# Reshaping a minibinder against a Marinomonas protein

A phenylalanine sat among leucine, methionine and isoleucine side chains on a target helix, offering a binder a broad, oily ring to lean against. Around it lay a mostly helical site that mixed nonpolar and charged residues. The target was a PII-uridylyltransferase/glutamine-synthetase adenylyltransferase domain-containing protein from an unclassified Marinomonas.

Target sequence: MRARALAGEAQLMAQFEQTRADIIGRERDRNSLKQEVLNMREKMRAHLDTSGIEKGFDLKQGAGGIIDIEFMVQYMVLAWSHRYSDLMTYSDNIRQLEAAEAHDLLSTENVAKMKEAYTFYRAAAHRQTLQKQGRLVPVDTLEENQAVIAQYWKAFAEQAC

The starting binder had 82 residues and three helices: HDARRRADRALVRRAKRVMLRVVALVERIARRRGAGTPEARRNLRFARELRRDIKRAARRGLGELLAVTIEVLGIFYRVVSD

This is the structural model for those sequences.
Amino acid sequence: MRARALAGEAQLMAQFEQTRADIIGRERDRNSLKQEVLNMREKMRAHLDTSGIEKGFDLKQGAGGIIDIEFMVQYMVLAWSHRYSDLMTYSDNIRQLEAAEAHDLLSTENVAKMKEAYTFYRAAAHRQTLQKQGRLVPVDTLEENQAVIAQYWKAFAEQAC
Amino acid sequence: HDARRRADRALVRRAKRVMLRVVALVERIARRRGAGTPEARRNLRFARELRRDIKRAARRGLGELLAVTIEVLGIFYRVVSD
């Protein structure tokens, strides 16, 4: 039962990714795509602000968090996979960052910092699950990663395609 | 000309259908994880807006649909893959 449900979810997501690939083969306007990505992320932020989220950093939703990294990576996949098909070969964000670096779509420094922050956030999220065991997220490292990724998001938002 | 337009419309219909199925999966899982929580209410509200965005984008064309796929992935990651 459980294994069958997981297979069904994987099949649906495979259909979703194939649909993206098919659309990418027909669409090439990077400026319109980037504006839609920015608009969507801003709608997500407005939703969080109006929902009364408690004080504190949200590892996923907060500025400079996981979702900002994922949006930047998925924009690069959508914008460039028609030209660089290996961007679609990998389903995970780390591998996609590495492919983007290999094609000079993102600088080595930016990719290194984004991979570092993403890895840290994933590990920190796991530690929050184990919170009963008294384990804490390193605050200084968290703040450093937040600042770097928020800066990258700002540059991404201001850059013309 | 006509064959390309037919293929594009077929792709739009398929893309709309698949994206709505992903949103439905997201909604089902969000309800199961805590239907009364503030987080679940936020995610369900966002999913409703995303359904409208998908339908609107499908009327406007493949470019708009492509942009919406990022939003579909975003909510999937927030709700399902964690």
């Amino acid at each position: 039962m459980r294994a069958r449900a997981l297979a069904g979810e994987a099949q649906l997501m495979a259909q979703f990714e194939q649909t993206r690939a098919d659309i990418i083969g027909r669409e090439r306007d990077r400026n319109s795509l980037k504006q839609e990505v920015l608009n969507m992320r801003e709608k997500m932020r407005a939703h969080l602000d109006t929902s009364g989220i408690e004080k504190g950093f949200d590892l996923k939703q907060g500025a400079g968090g996981i979702i900002d990294i994922e949006f930047m990576v998925q924009y690069m996949v959508l914008a460039w996979s028609h030209r660089y098909s290996d961007l679609m070969t990998y389903s995970d964000n780390i591998r996609q960052l590495e492919a983007a670096e290999a094609h000079d779509l993102l600088s080595t420094e930016n990719v290194a910092k984004m991979k570092e922050a993403y890895t840290f956030y994933r590990a920190a999220a796991h530690r929050q699950t184990l919170q009963k065991q008294g384990r804490l997220v390193p605050v200084d490292t968290l703040e450093e990663n937040q600042a770097v990724i928020a800066q990258y998001w700002k540059a991404f938002a201001e850059q013309a395609c | 000309h006509d064959a390309r337009r037919r293929a594009d419309r077929a792709l739009v219909r398929r893309a709309k259908r698949v994206m709505l199925r992903v949103v439905a999966l997201v909604e089902r899982i969000a309800r199961r994880r805590g239907a009364g929580t503030p987080e679940a209410r936020r995610n369900l509200r966002f999913a409703r807006e995303l359904r409208r965005d998908i339908k609107r984008a499908a009327r406007r064309g493949l470019g708009e649909l492509l942009a919406v796929t990022i939003e579909v992935l975003g909510i999937f990651y927030r709700v399902v893959s964690d």

All structures and binding effects here were computed, and none was tested experimentally. A script chose changes to the binder, and each variant was built on and compared with the best so far, called the working design.

## p.Asp8Glu and p.Val72Phe

Together, p.Asp8Glu and p.Val72Phe left the predicted hold on the target far looser. The binder's Asp8, on helix 1, had formed a salt bridge with target Arg26, while its Val72, on helix 3, had rested against target Phe16. The variant could not be placed reliably, so contacts offered no explanation.

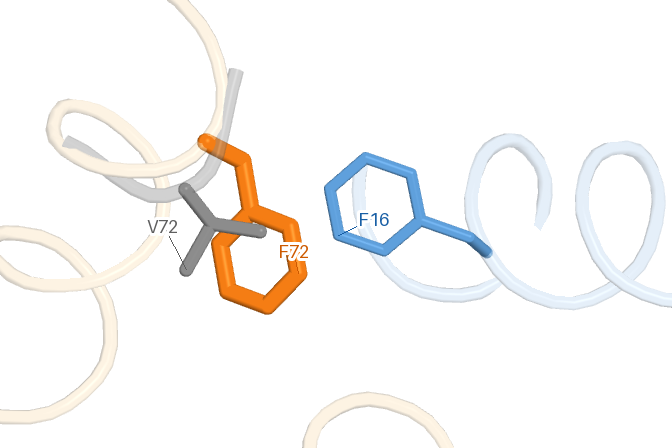
The p.Val72Phe change near target Phe16, with the old side chain gray, the new one orange and target residues blue. Each close-up shows one of several predicted models, with close polar atoms joined by dashes; the text counts only contacts that most of the models share.

## p.Lys16Arg

The binder with p.Lys16Arg was a comparable predicted hit to the starting design. This helix 1 position kept its positive charge, and neither side chain consistently reached the target. The change was not kept.

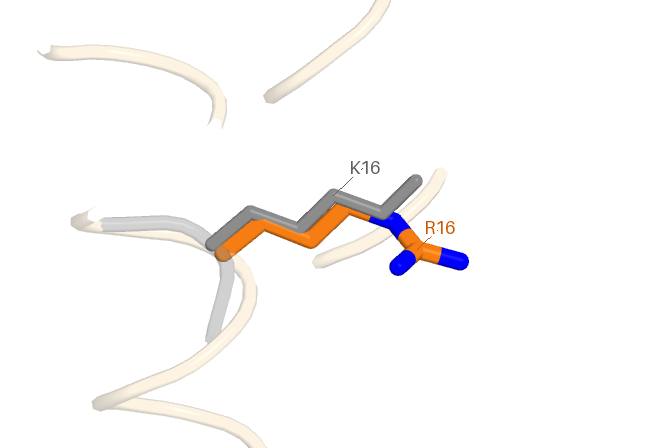
The p.Lys16Arg change, with no target residue close enough to draw.

## p.Leu25Gln

In the model, p.Leu25Gln rendered the binder about as sticky as before. On helix 1, leucine had lain against target Glu9 and Leu12. Glutamine lost the latter contact but hydrogen-bonded to Glu9, perhaps an even trade. Leucine stayed.

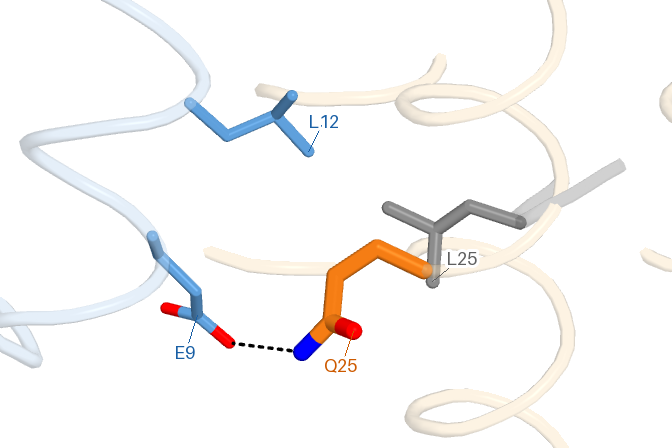
The p.Leu25Gln change beside target Glu9 and Leu12.

## p.Asn43Tyr and p.Ser81Asn

Combining p.Asn43Tyr and p.Ser81Asn made the predicted hold far tighter. Neither original residue had a steady partner. Binder Tyr43 now reached from helix 2 to target Leu48, a good match for an aromatic ring, while binder Asn81 only grazed target Lys60. Binder Glu49 also gained a salt bridge to target Lys43. Both changes entered the working design, their separate contributions unresolved.

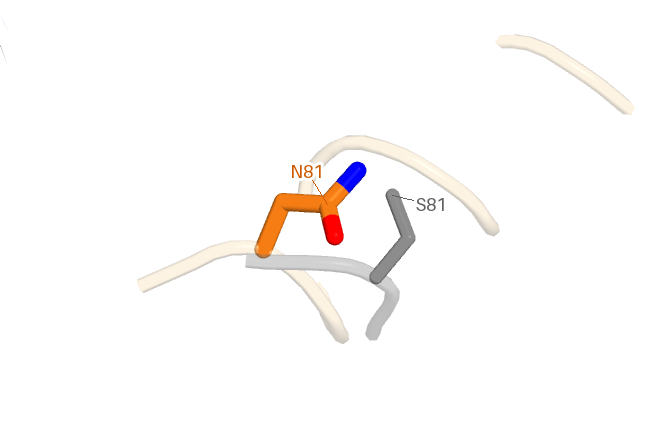
The p.Ser81Asn change, with no target residue near enough to show.

## p.Ile70Glu and p.Phe76Leu

With p.Ile70Glu and p.Phe76Leu, the binder was a far weaker predicted hit. On helix 3, Ile70 had nestled among target Val37, Met40, Phe71 and Gln74. Glutamate instead paired with target Arg20, and the binder shifted. Its Leu76 still met target Met13. Leaving the largely nonpolar patch may have cost more than the salt bridge returned.

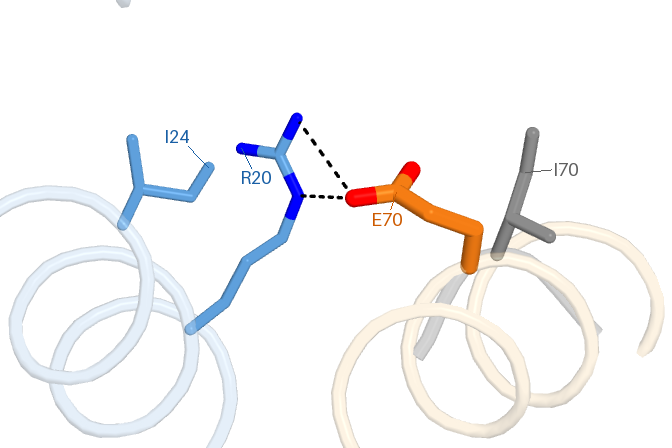
The p.Ile70Glu change near target Arg20 and Ile24, with the old binder overlaid on the new pose.

## p.Phe46Met

The p.Phe46Met change rendered the modeled binder far less sticky. From helix 2, phenylalanine had spanned target Met44, His47 and Leu48, whereas methionine reached only Leu48. The binder also lost Tyr43's contact and Glu49's salt bridge, suggesting that the broad ring supported its neighbors.

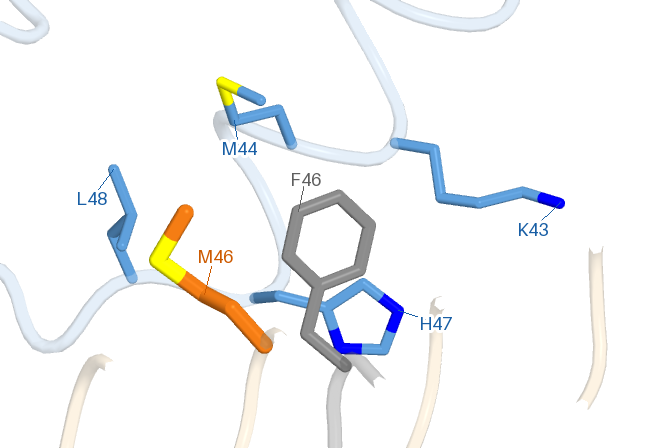
The p.Phe46Met change among target Lys43, Met44, His47 and Leu48.

## p.Arg42Leu and p.Leu73Ile

The pair p.Arg42Leu and p.Leu73Ile loosened the predicted hold. Binder Leu42 settled against target His47 and Leu48, which arginine had only brushed, and binder Ile73 added target Arg20 and Leu78 to its Phe16 contact. However, binder Tyr43 and Phe46 both lost target Leu48, possibly outweighing those gains.

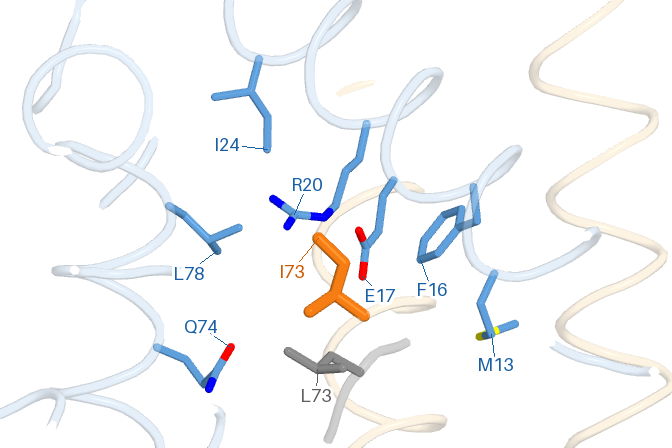
The p.Leu73Ile change amid target residues including Phe16, Arg20 and Leu78.

## p.Gly63Tyr

The binder carrying p.Gly63Tyr was a weaker predicted hit. The loop glycine had made a backbone hydrogen bond to target Glu27. Tyrosine reached target Glu36, Met40 and Leu78 and hydrogen-bonded to Gln74, but the binder moved, giving up contacts with target Arg26 and Leu48. Accommodating the ring apparently came at a price.

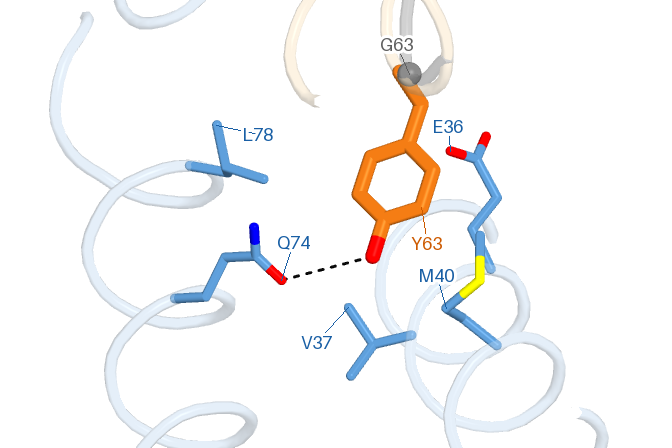
The p.Gly63Tyr change near target Glu36, Met40, Gln74 and Leu78, with the old binder overlaid on the new pose.

## p.Asp8Gln and p.Phe46Thr

In the model, p.Asp8Gln and p.Phe46Thr made the binder much less sticky. Position 8 skimmed target Arg26 either way, but threonine lost the ring's contacts with target Met44, His47 and Leu48, and the pose shifted. Given the methionine result, losing binder Phe46 seemed the likelier cause.

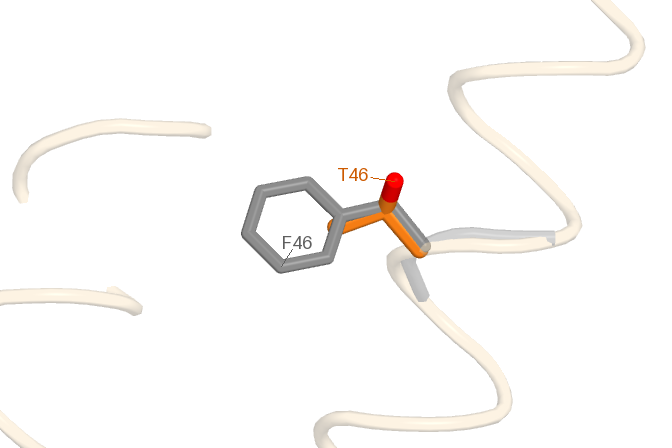
The p.Phe46Thr change, with the old binder overlaid on the new pose and no target residue within drawing range.

## p.Leu66Ile

The p.Leu66Ile change left the expected hold far looser. On helix 3, leucine had touched target Ile23, Ile24, Leu33 and Leu78. Isoleucine exchanged Ile24 and Leu33 for Arg28, and binder helix 1 lost contacts with target Arg26 and Met13. Branching nearer the backbone may have spoiled the fit despite the identical size.

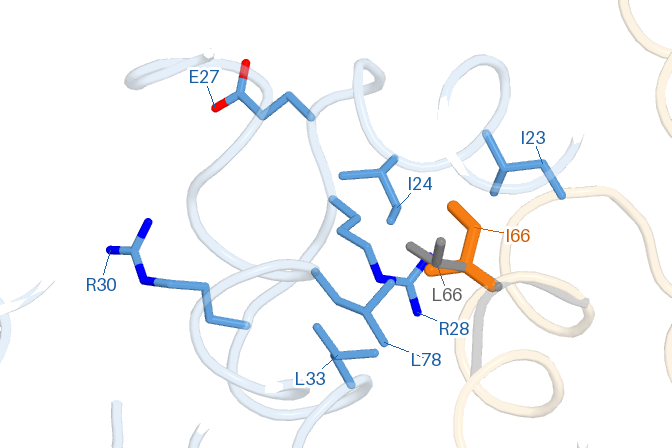
The p.Leu66Ile change among target residues including Ile23, Ile24, Arg28, Leu33 and Leu78.

## p.Ala15Ser and p.Ile70Phe

With p.Ala15Ser and p.Ile70Phe, the binder was a much weaker predicted hit. Position 15 remained at the fringe of target Thr19 and Ile23. Binder Phe70 kept target Val37 and Met40 but traded Phe71 and Gln74 for Leu33 and Leu78. Nonpolar character alone seemed insufficient here, although serine could have contributed to the loss.

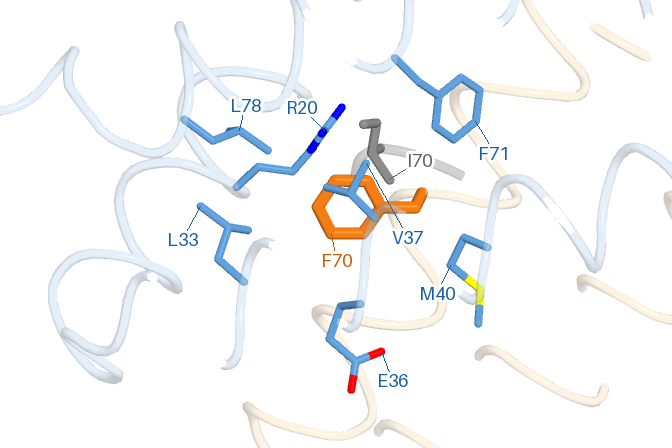
The p.Ile70Phe change amid target residues including Leu33, Val37, Met40, Phe71 and Leu78.

## p.Val79Met

The p.Val79Met change rendered the modeled binder neither noticeably more nor less sticky. Neither side chain on helix 3 engaged the target steadily, and valine stayed.

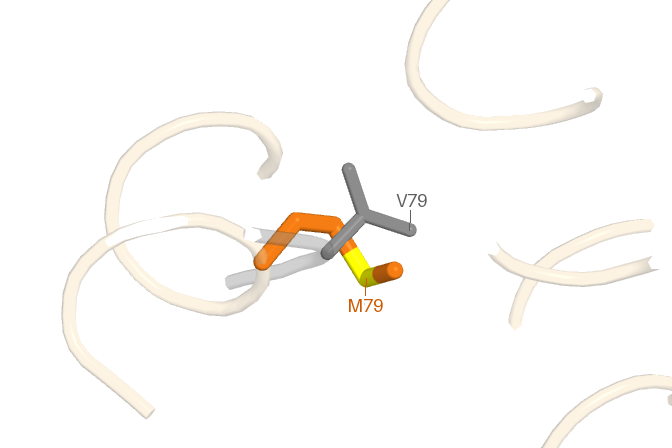
The p.Val79Met change, with no target residue close enough to appear.

## p.Val72Phe

On its own, p.Val72Phe tightened the predicted hold and joined the working design. Valine had touched target Phe16. The binder now shifted, placing the ring against target Val37, Met40, Phe71 and Gln74, the patch previously occupied by binder Ile70. The larger side chain plausibly filled it well from this position. Binder Arg42 also settled against target His47, Leu48 and Thr50.

The first variant had included this change too, but with p.Asp8Glu and without binder Tyr43 and Asn81. Either difference might explain the opposite outcome.

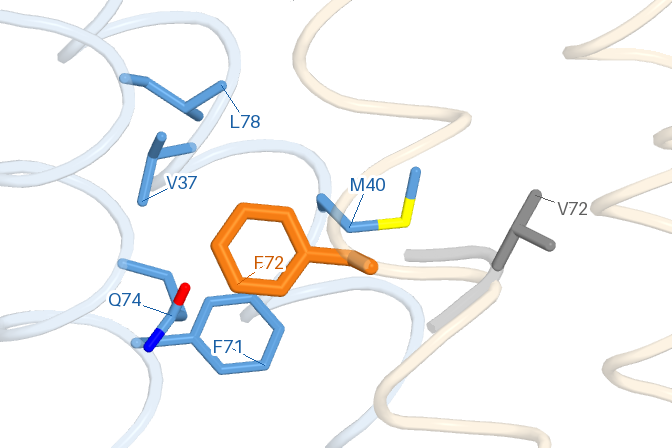
The p.Val72Phe change near target Val37, Met40, Phe71, Gln74 and Leu78, with the old binder overlaid on the new pose.

## p.Leu25Val and p.Arg60Leu

The binder with p.Leu25Val and p.Arg60Leu was a comparable predicted hit to the working design. Valine kept target Glu9 but lost Leu12, while binder position 60 gave up a glancing contact with target Glu36. Both lost contacts appeared dispensable, and neither change was kept.

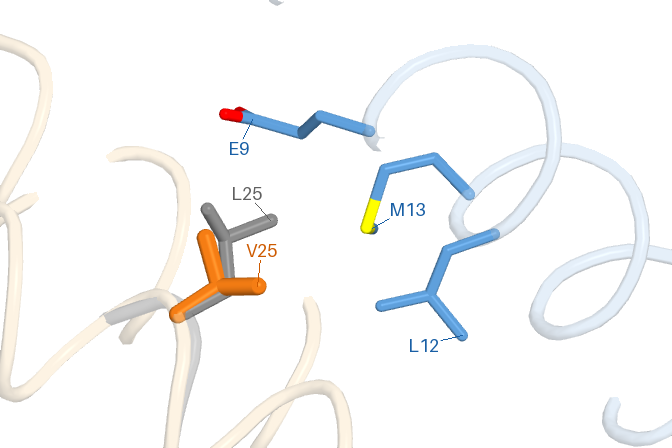
The p.Leu25Val change beside target Glu9, Leu12 and Met13.

## p.Tyr43Asn and p.Phe72Thr

In the model, p.Tyr43Asn and p.Phe72Thr rendered the binder far less sticky. Asparagine lost target Leu48, and threonine met target Phe16 instead of the Val37 patch. The pose shifted, and binder Phe46 lost target Met44 and Leu48. Removing both rings probably weakened separate anchors at once.

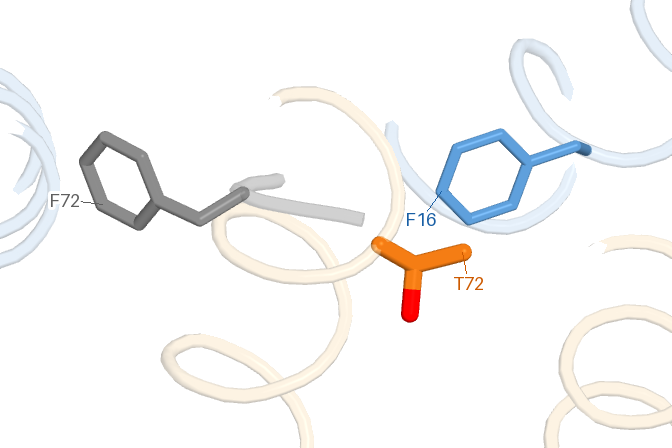
The p.Phe72Thr change near target Phe16, with the old binder overlaid on the new pose.

## p.Phe72Thr and p.Asn81Ser

Together, p.Phe72Thr and p.Asn81Ser left the predicted hold looser. Threonine again exchanged the target's Val37 patch for Phe16, while binder position 81 had no steady partner either way. The milder loss than in the previous variant suggested that binder Tyr43 mattered more than Asn81.

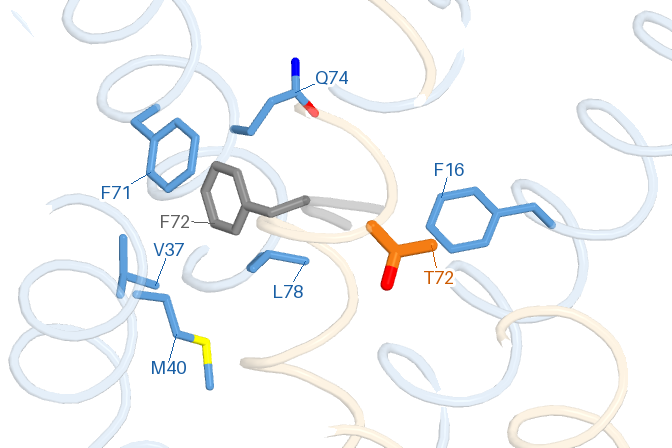
The p.Phe72Thr change among target Phe16, Val37, Met40, Phe71, Gln74 and Leu78.

## The final design: p.Asn43Tyr, p.Val72Phe and p.Ser81Asn

The best design carried p.Asn43Tyr, p.Val72Phe and p.Ser81Asn. It had a confidently modeled interface and was predicted to bind far better than the start.

Final sequence: HDARRRADRALVRRAKRVMLRVVALVERIARRRGAGTPEARRYLRFARELRRDIKRAARRGLGELLAVTIEFLGIFYRVVND

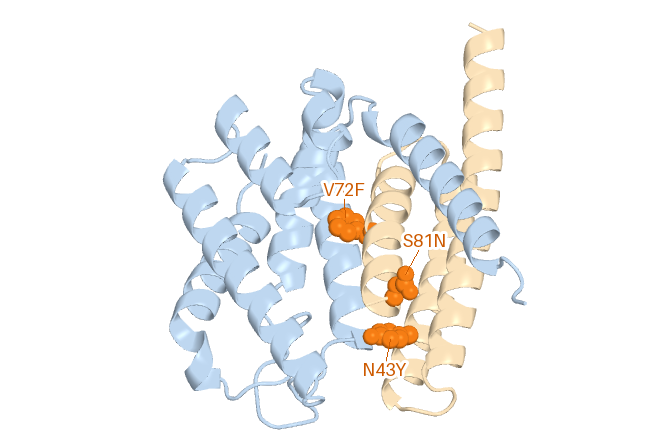
The final complex, with the target pale blue, the binder pale orange and side chains that differ from the start as orange spheres.

## What the predictions favored

The predictions favored aromatic side chains on two largely nonpolar patches. Binder Phe46 covered target Met40, Met44, His47 and Leu48, with binder Tyr43 sharing Leu48, while binder Phe72 occupied the patch around target Val37 and Phe71. Target Phe16 was surrounded by the binder's aliphatic Val18, Val22, Ile70 and Leu73. Leucine at binder position 66, and probably isoleucine at 70, were also preferred, though both were tested before Phe72 shifted the pose.

Salt bridges completed the modeled interface, including those from binder Asp8, Asp53, Glu71, Arg78 and Asp82 to target Arg26, Lys43, Arg20, Glu70 and Lys60, respectively. Their individual worth was not isolated. Binder positions 16, 25, 60 and 79 tolerated the changes tried.

The predictions argued against removing the binder's aromatic anchors, replacing its loop Gly63 with tyrosine or swapping Leu66 for isoleucine. Less certainly, they disfavored a negative charge or a ring at position 70. New contacts often came with losses elsewhere, so each side chain had to suit the fit of the whole binder.